# Shaping a minibinder for a MOSC domain protein

How do you hold on to a surface crowded with arginines and lysines? These side chains are long, mobile and well hydrated, so a binder has to repay them for the water they give up. That is the problem at this site, on a MOSC domain-containing protein from Chloroflexota.

Here is the target: MPLEGTVKSLGIAVSKLSPMDQVDKIELITGQGIVGDRHLRTDGTRSKRQILLMDIETLIEFGLSERDIKENITVQGIDFSLIKLGNIVRIGMDVVLEITGDCEPCSRMDELRSGLKNAIDGRRGMLAYVKSGGTISSGDSITVES

And here is our starting binder, 67 residues forming two helices joined by a loop: NKDKEELKHLLKYLKDLEDDLEDLQNGKSIDDWAFQPTEGTKSQEEAIKLEMDVTREDIRKVIKRMQ

Predicted starting complex, target first:
């Protein structure tokens, strides 16, 4: 049963010391990640942690704002508790991602809010890699399927 | 050219990893989801060291292509 939602907002990490940049569009490169993002791997990477997705509903539940947890793709309308390892994410016309696991919270979550690390464990977003690149825009449709 | 651009990106990426490793070795936490421990590593430090090795190999390949 495919899950359906929308891209609420997009962000890129230009440098490790700066806040995430909010953008209206991102370009994804097959096997590499997001153009302009510091996590982009340009040659033969084995990394499967190229993209972080997070649902706005969970952010709101924890009193967090978009990109507070450094997600690239903020999603609206999908229950992330239903997303599993290996699920295929399709966004817009051409982009395909594959889910590679839960993102583990680190101790810096407690710097955002006391006790957040433990409270958000298992709900701190989903990691993916780019199976098929292309352009994503805010407002694009997004589906998750087995 | 593309090889030059790729080399610049890889060198910056390696530098960022080196800075992250130094932070960890000085007892500082880093908030970078890309370098969480994996099943094959015991710590974030080990995950970063592995990524540095992969990145060094990628750099060697680009340099070889430019020769």
């Amino acid at each position: 049963m495919p899950l359906e939602g929308t891209v609420k907002s997009l962000g890129i990490a230009v440098s490790k010391l700066s806040p995430m940049d909010q953008v209206d569009k991102i370009e994804l490169i097959t096997g590499q990640g997001i153009v302009g993002d510091r996590h982009l791997r340009t040659d033969g990477t084995r990394s499967k942690r190229q993209i972080l997705l997070m649902d706005i509903e969970t952010l709101i539940e924890f009193g967090l704002s978009e990109r507070d947890i450094k997600e690239n793709i903020t999603v609206q309308g999908i229950d992330f508790s239903l997303i599993k390892l290996g699920n295929i994410v399709r966004i817009g016309m051409d982009v395909v991602l594959e889910i590679t696991g839960d993102c583990e919270p680190c101790s810096r979550m407690d710097e955002l809010r006391s006790g957040l690390k433990n409270a958000i464990d298992g709900r701190r977003g989903m990691l993916a890699y780019v199976k098929s690149g292309g352009t994503i825009s805010s407002g694009d449709s997004i589906t998750v399927e087995s | 050219n593309k090889d030059k651009e790729e080399l610049k990106h890889l060198l910056k990426y390696l530098k960022d990893l080196e800075d992250d490793l130094e932070d960890l070795q000085n007892g500082k936490s880093i908030d970078d989801w890309a370098f969480q421990p994996t099943e094959g590593t015991k710590s974030q430090e080990e995950a970063i060291k592995l990524e540095m090795d992969v990145t060094r190999e990628d750099i060697r390949k680009v340099i070889k292509r430019m020769q």

Every structure and binding effect we discuss is a computational prediction, and none has been measured. Mutations are always in the binder, and each design is compared with the parent sequence, meaning the best so far.

## The central loop

The W33F, Q36S, V62T variant shows poorer predicted binding. In the parent sequence, W33 packs against a patch including the target's L52, C103 and L127, Q36 hydrogen bonds to the backbone of target E104, and V62 has no steady partner. The variant has no reliable placement, so we cannot say which change matters.

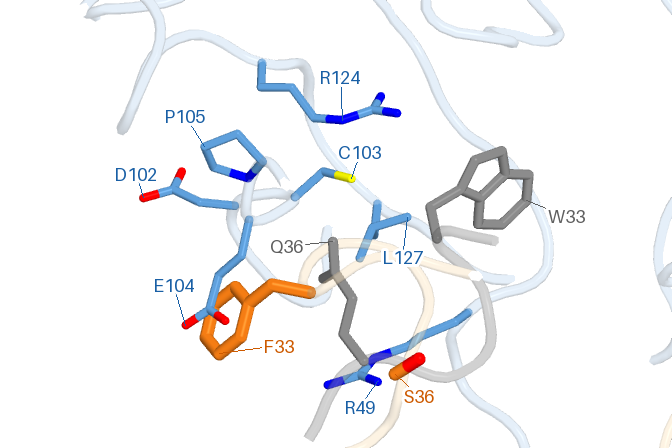
W33F and Q36S overlaid near target C103, E104 and L127, with old side chains gray, new ones orange and target residues blue. These views use one predicted model apiece and draw its polar contacts as dashes; some don't hold up in repeat predictions, and the text doesn't count them.

For D19E with A34P, predicted binding is about steady. The longer E19 reaches a salt bridge with target K16, and proline meets target H39 as alanine does. But binder D31 and D32 each lose some packing, perhaps offsetting the gain. We keep the parent sequence.

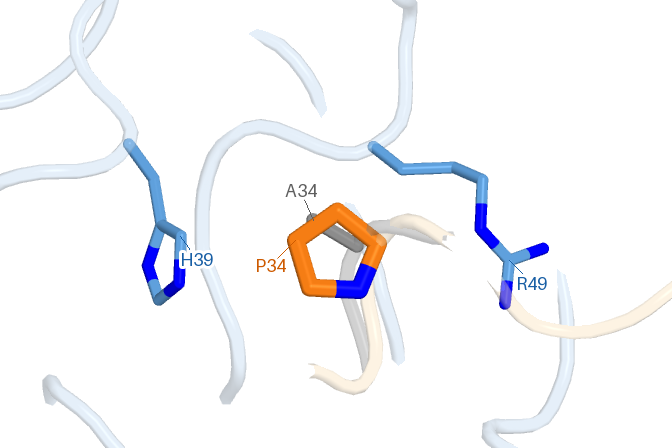
A34P beside target H39 and R49.

For binding, S29E with W33P is predicted to be beneficial. E29 retains serine's backbone hydrogen bond to target R108 and adds bonds to target S107. P33 covers less than tryptophan, touching target L52, K70 and C103, but may stiffen the loop. Either could be responsible, and both enter the parent sequence.

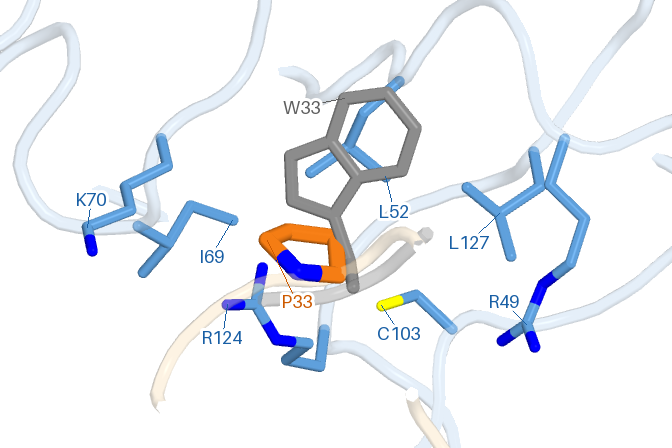
W33P among target L52, K70 and C103.

## The charged rim

Modelled binding after H9R and E51R deteriorates sharply. H9, on the first helix, hydrogen bonds to the backbone of target L40, while E51, on the second, pairs with target R41. No dependable complex emerges, plausibly because a positive charge now faces that arginine.

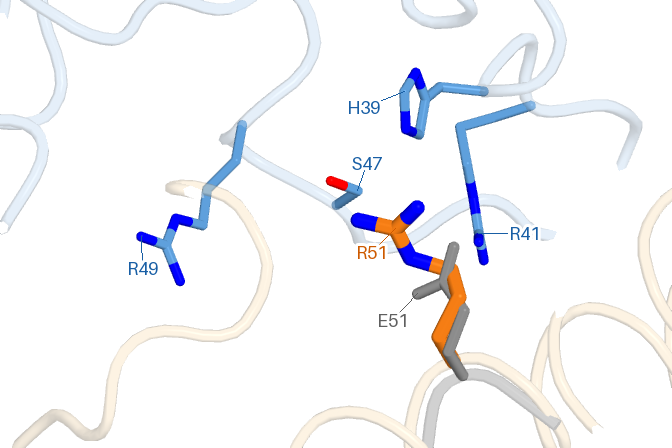
E51R overlaid near target H39, R41 and R49.

With D31R, D32E and P37G, predicted binding weakens greatly, and the binder's position becomes uncertain. The two loop aspartates ordinarily pair with target K70 and R38, respectively. Reversing one charge, lengthening the other and trading proline for flexible glycine could each disturb the loop.

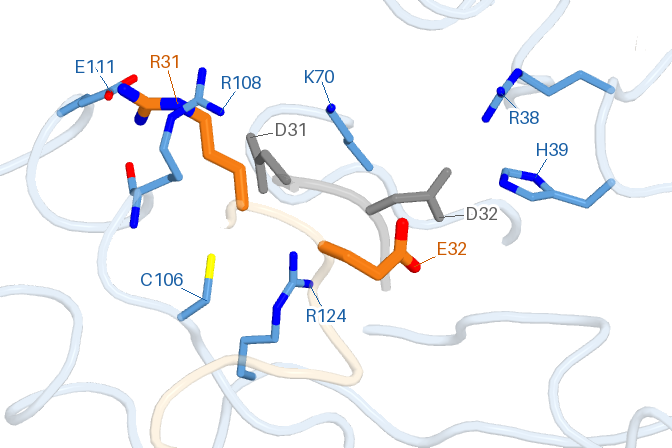
D31R and D32E overlaid near target R38, H39 and K70.

The D16F, A34L variant shows much poorer predicted binding, with no trustworthy arrangement. Phenylalanine cannot replace D16's salt bridge to target R38, and leucine may be too bulky where A34 rests against target H39.

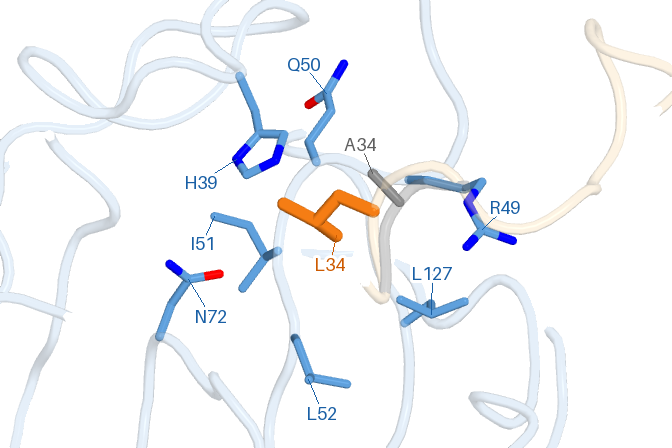
A34L near target H39, R49 and L52.

For Q25M with D58K, computed binding is far lower. Q25 has no steady contact and D58 only grazes target R41 through T45, so lost contacts hardly explain why no clear complex forms. Repulsion between the new lysine and R41 is one possibility.

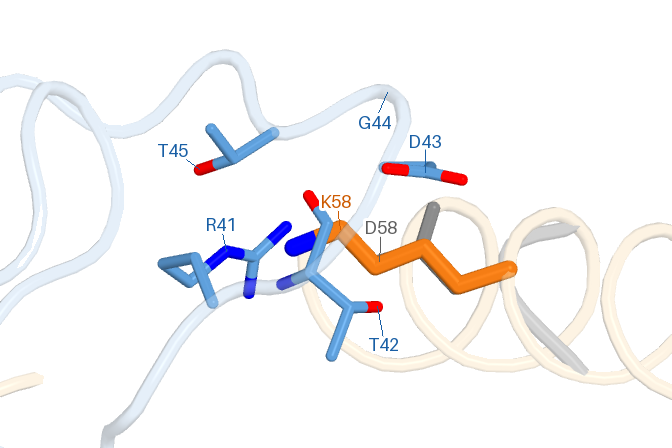
D58K overlaid beside target R41 through T45.

For binding, E6N with E29H is predicted to be detrimental. E6 hydrogen bonds to target T42, and E29 to target S107. The replacements may fit those partners less well, but the variant's placement is too doubtful to tell.

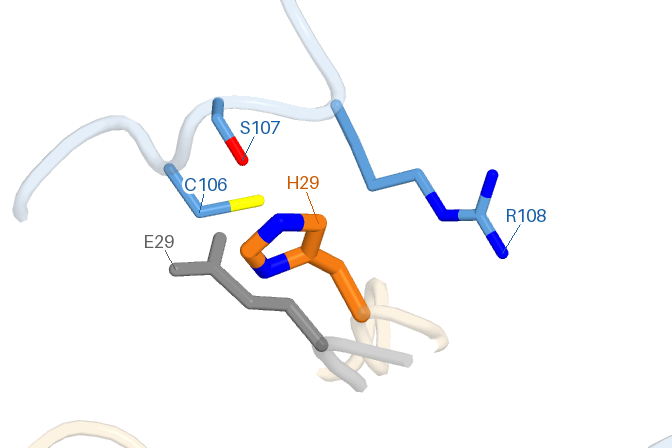
E29H beside target C106, S107 and R108.

Expected binding after I30L and F35E falls steeply, with no settled binding mode. Both original loop residues only brush the target, I30 at C106 and F35 around H39, so the contacts leave this unexplained. An added acid is evidently no guarantee.

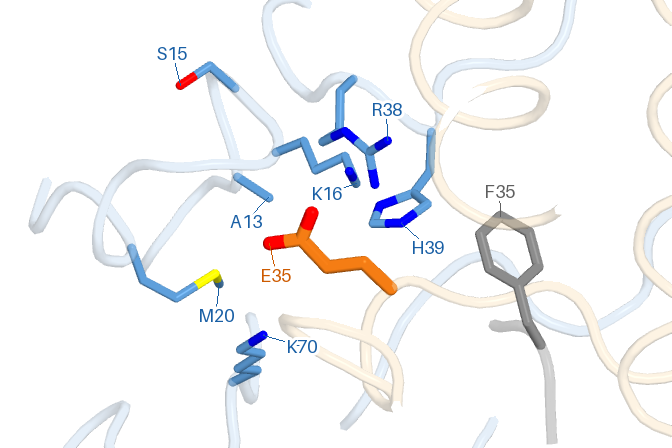
F35E overlaid near target K16, R38 and H39.

With K12T and D16Y, predicted binding weakens severely, and the complex is again uncertain. K12 has no steady partner, but tyrosine removes the charge that pairs with target R38. As with phenylalanine, that lost salt bridge is a likely suspect.

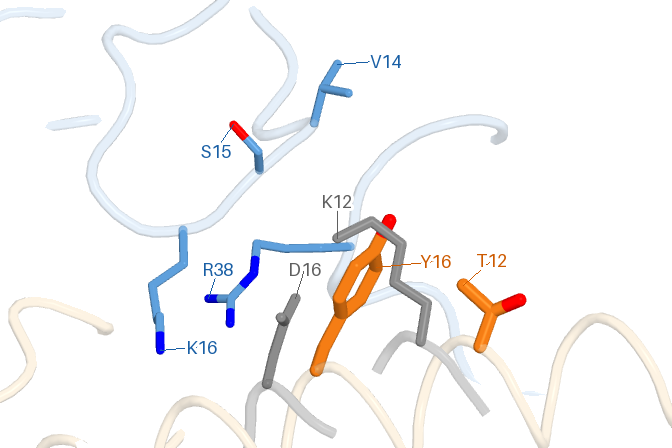
D16Y and K12T near target S15, K16 and R38.

## The loop and the second helix

The F35V, E51D variant shows better predicted binding. Valine makes only glancing contact with target R49, while the shorter acid at 51 keeps its salt bridge to target R41 and adds one to R46. That extra pairing may help, though the mutations are not tested separately. Both join the parent sequence.

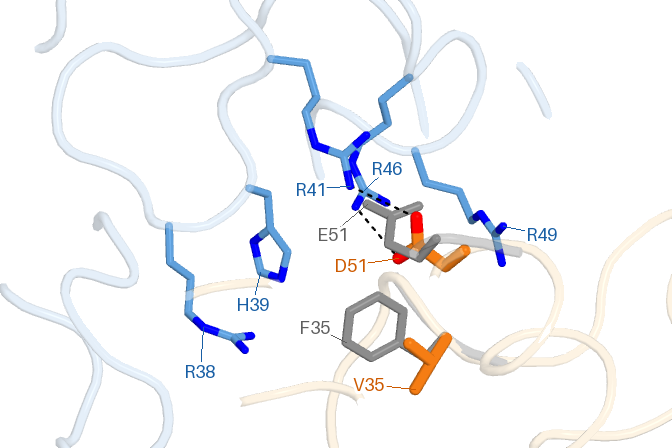
E51D and F35V near target R41, R46 and R49.

For D31Q with T38N, predicted binding is lower. D31 forms salt bridges with target K70 and R124, whereas neutral glutamine hydrogen bonds to target E111 instead. Binder position 38 gives up its packing on target R49, and the binder shifts. New contacts elsewhere apparently fail to compensate.

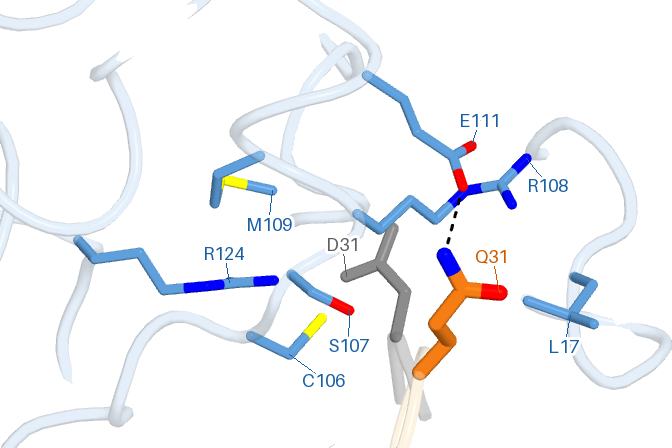
D31Q near target R108, E111 and R124.

## Both helices and their neighboring loop

For binding, E6R, D19E and A34V together are predicted to be highly beneficial. Where E6 meets target T42, R6 reaches the target's Q32, L40 and R41 backbone, so a positive charge can fit here. V34 packs against both H39 and R49 of the target, and E19 pairs with target K16.

D19E also appears in our earlier neutral design, which hints that the other mutations matter without isolating either. All three enter the parent sequence.

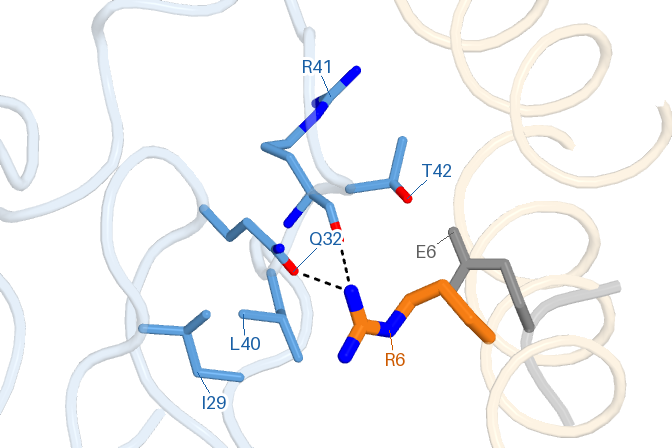
E6R near target Q32, L40 and R41.

Modelled binding after V34H and D58K deteriorates drastically. In this parent sequence, D58 pairs with target R41 and hydrogen bonds to target T45. The variant docks differently, with K58 finding the target's E104 and D121, and H34 leaving target H39 for K48. These new salt bridges seem a poor exchange for the original fit.

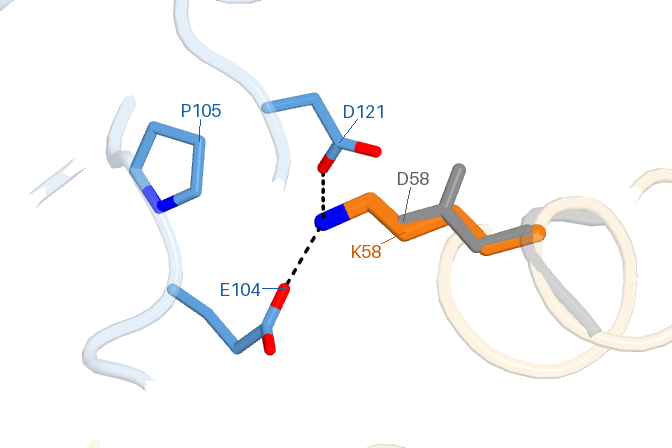
D58K overlaid near target E104, P105 and D121.

With R6K and D58E, predicted binding drops sharply, although both charges are preserved. K6 merely packs on target T42, lacking arginine's hydrogen bonds. E58 lies against target D43 and loses the links to R41 and T45. Side-chain geometry appears to matter as well as charge.

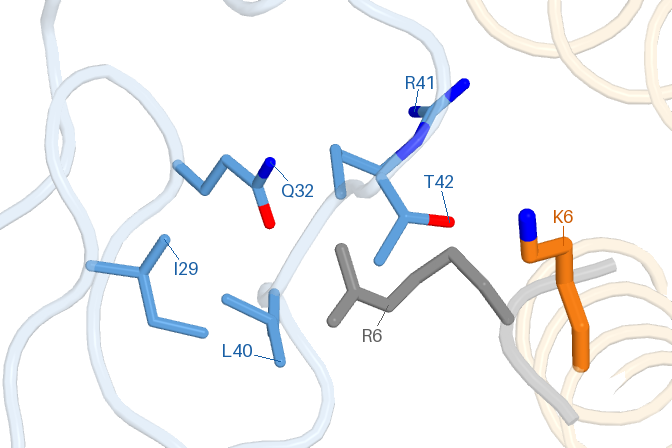
R6K near target Q32, L40 and T42.

The H9Y, D32N variant shows far poorer predicted binding and no credible placement. H9 hydrogen bonds to the backbone of target R38 and L40, a fit that the larger tyrosine may spoil. Asparagine resembles D32 in shape but cannot form its salt bridge to target R38.

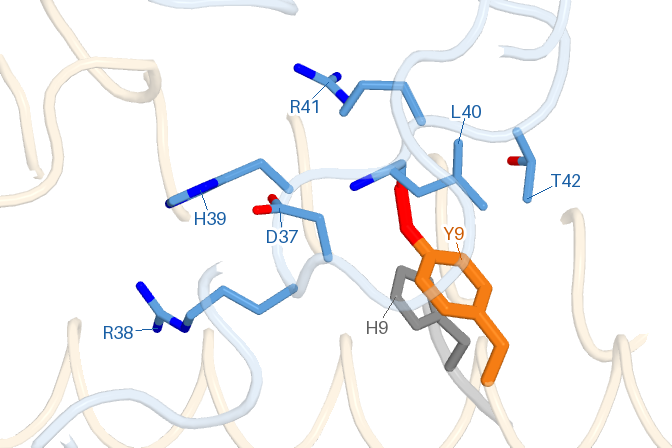
H9Y beside target R38, H39 and L40.

For D16G, E19D and E57A, expected binding is much lower, with no well-defined complex. D16 and E57 surrender the charges that pair with target R38 and R46, and the shorter D19 may fall short of target K16. Glycine could also loosen the first helix.

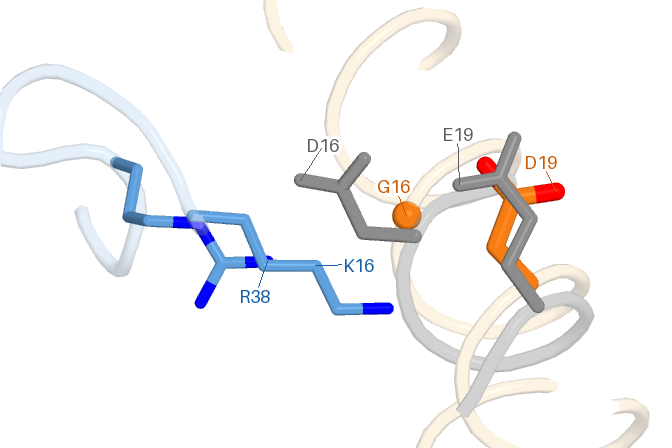
D16G and E19D near target K16 and R38.

For binding, V54A with E57Q is predicted to be strongly detrimental. V54 packs on target R46 and S47, and E57 pairs with that same arginine. Neither replacement keeps a steady contact. The binder shifts and even its distant R6 loses its partners, suggesting that this patch helps position the whole interface.

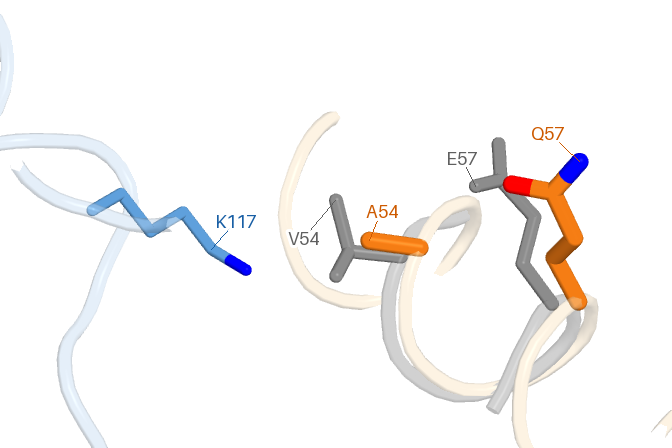
V54A and E57Q overlaid, with target K117 shown.

Computed binding after R6H and D31R deteriorates greatly. H6 keeps none of arginine's steady contacts. D31 pairs with target K70 and R108, whereas R31 finds target E111 but sits close to the like-charged R108. The binder shifts, and either mutation could contribute.

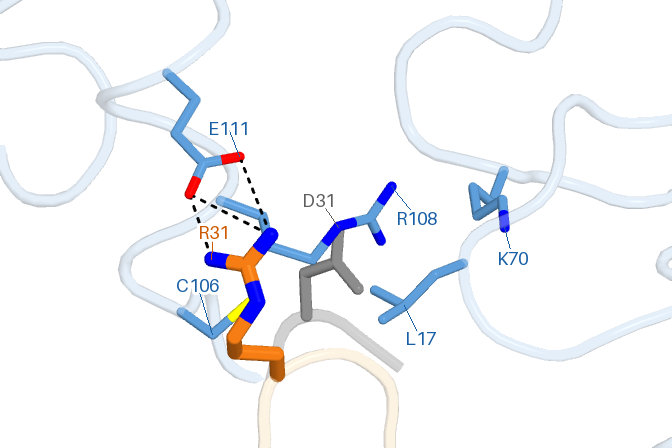
D31R near target K70, R108 and E111.

## The whole interface

The best design carries E6R, D19E, S29E, W33P, A34V, F35V and E51D. Its modelled interface is confident, and it is predicted to bind far better than the starting binder.

Its sequence is: NKDKERLKHLLKYLKDLEEDLEDLQNGKEIDDPVVQPTEGTKSQEEAIKLDMDVTREDIRKVIKRMQ

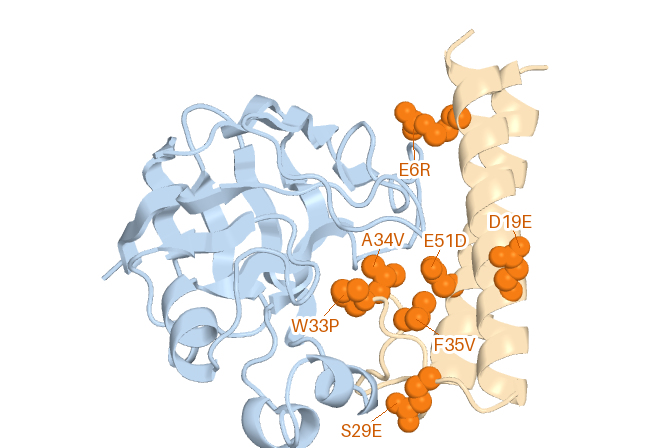
The final complex, with the target pale blue, the binder pale orange and the side chains changed from the start as orange spheres.

So what does this target want? The predictions favor acids placed at the right reach. Binder D16 and D32 meet target R38, E19 and D20 meet K16, and D31 meets K70 and R108. On the second helix, D51 and D58 meet target R41, and E57 meets R46.

Around those charges, the predictions favor hydrogen bonds and compact packing. Binder R6 and H9 engage the target backbone from R38 to R41, and E29 bonds to target S107. Binder P33 rests on target L52, V34 on H39 and R49, and V54 on R46.

Because the mutations come in groups, these individual preferences remain inferences. Still, the predictions argue against positive charges at binder positions 31, 51 and 58, against removing the acids at 16, 31, 32 and 57, and against side chains larger than valine at 34. They also caution against assuming that lysine can stand in for R6, or glutamate for D58.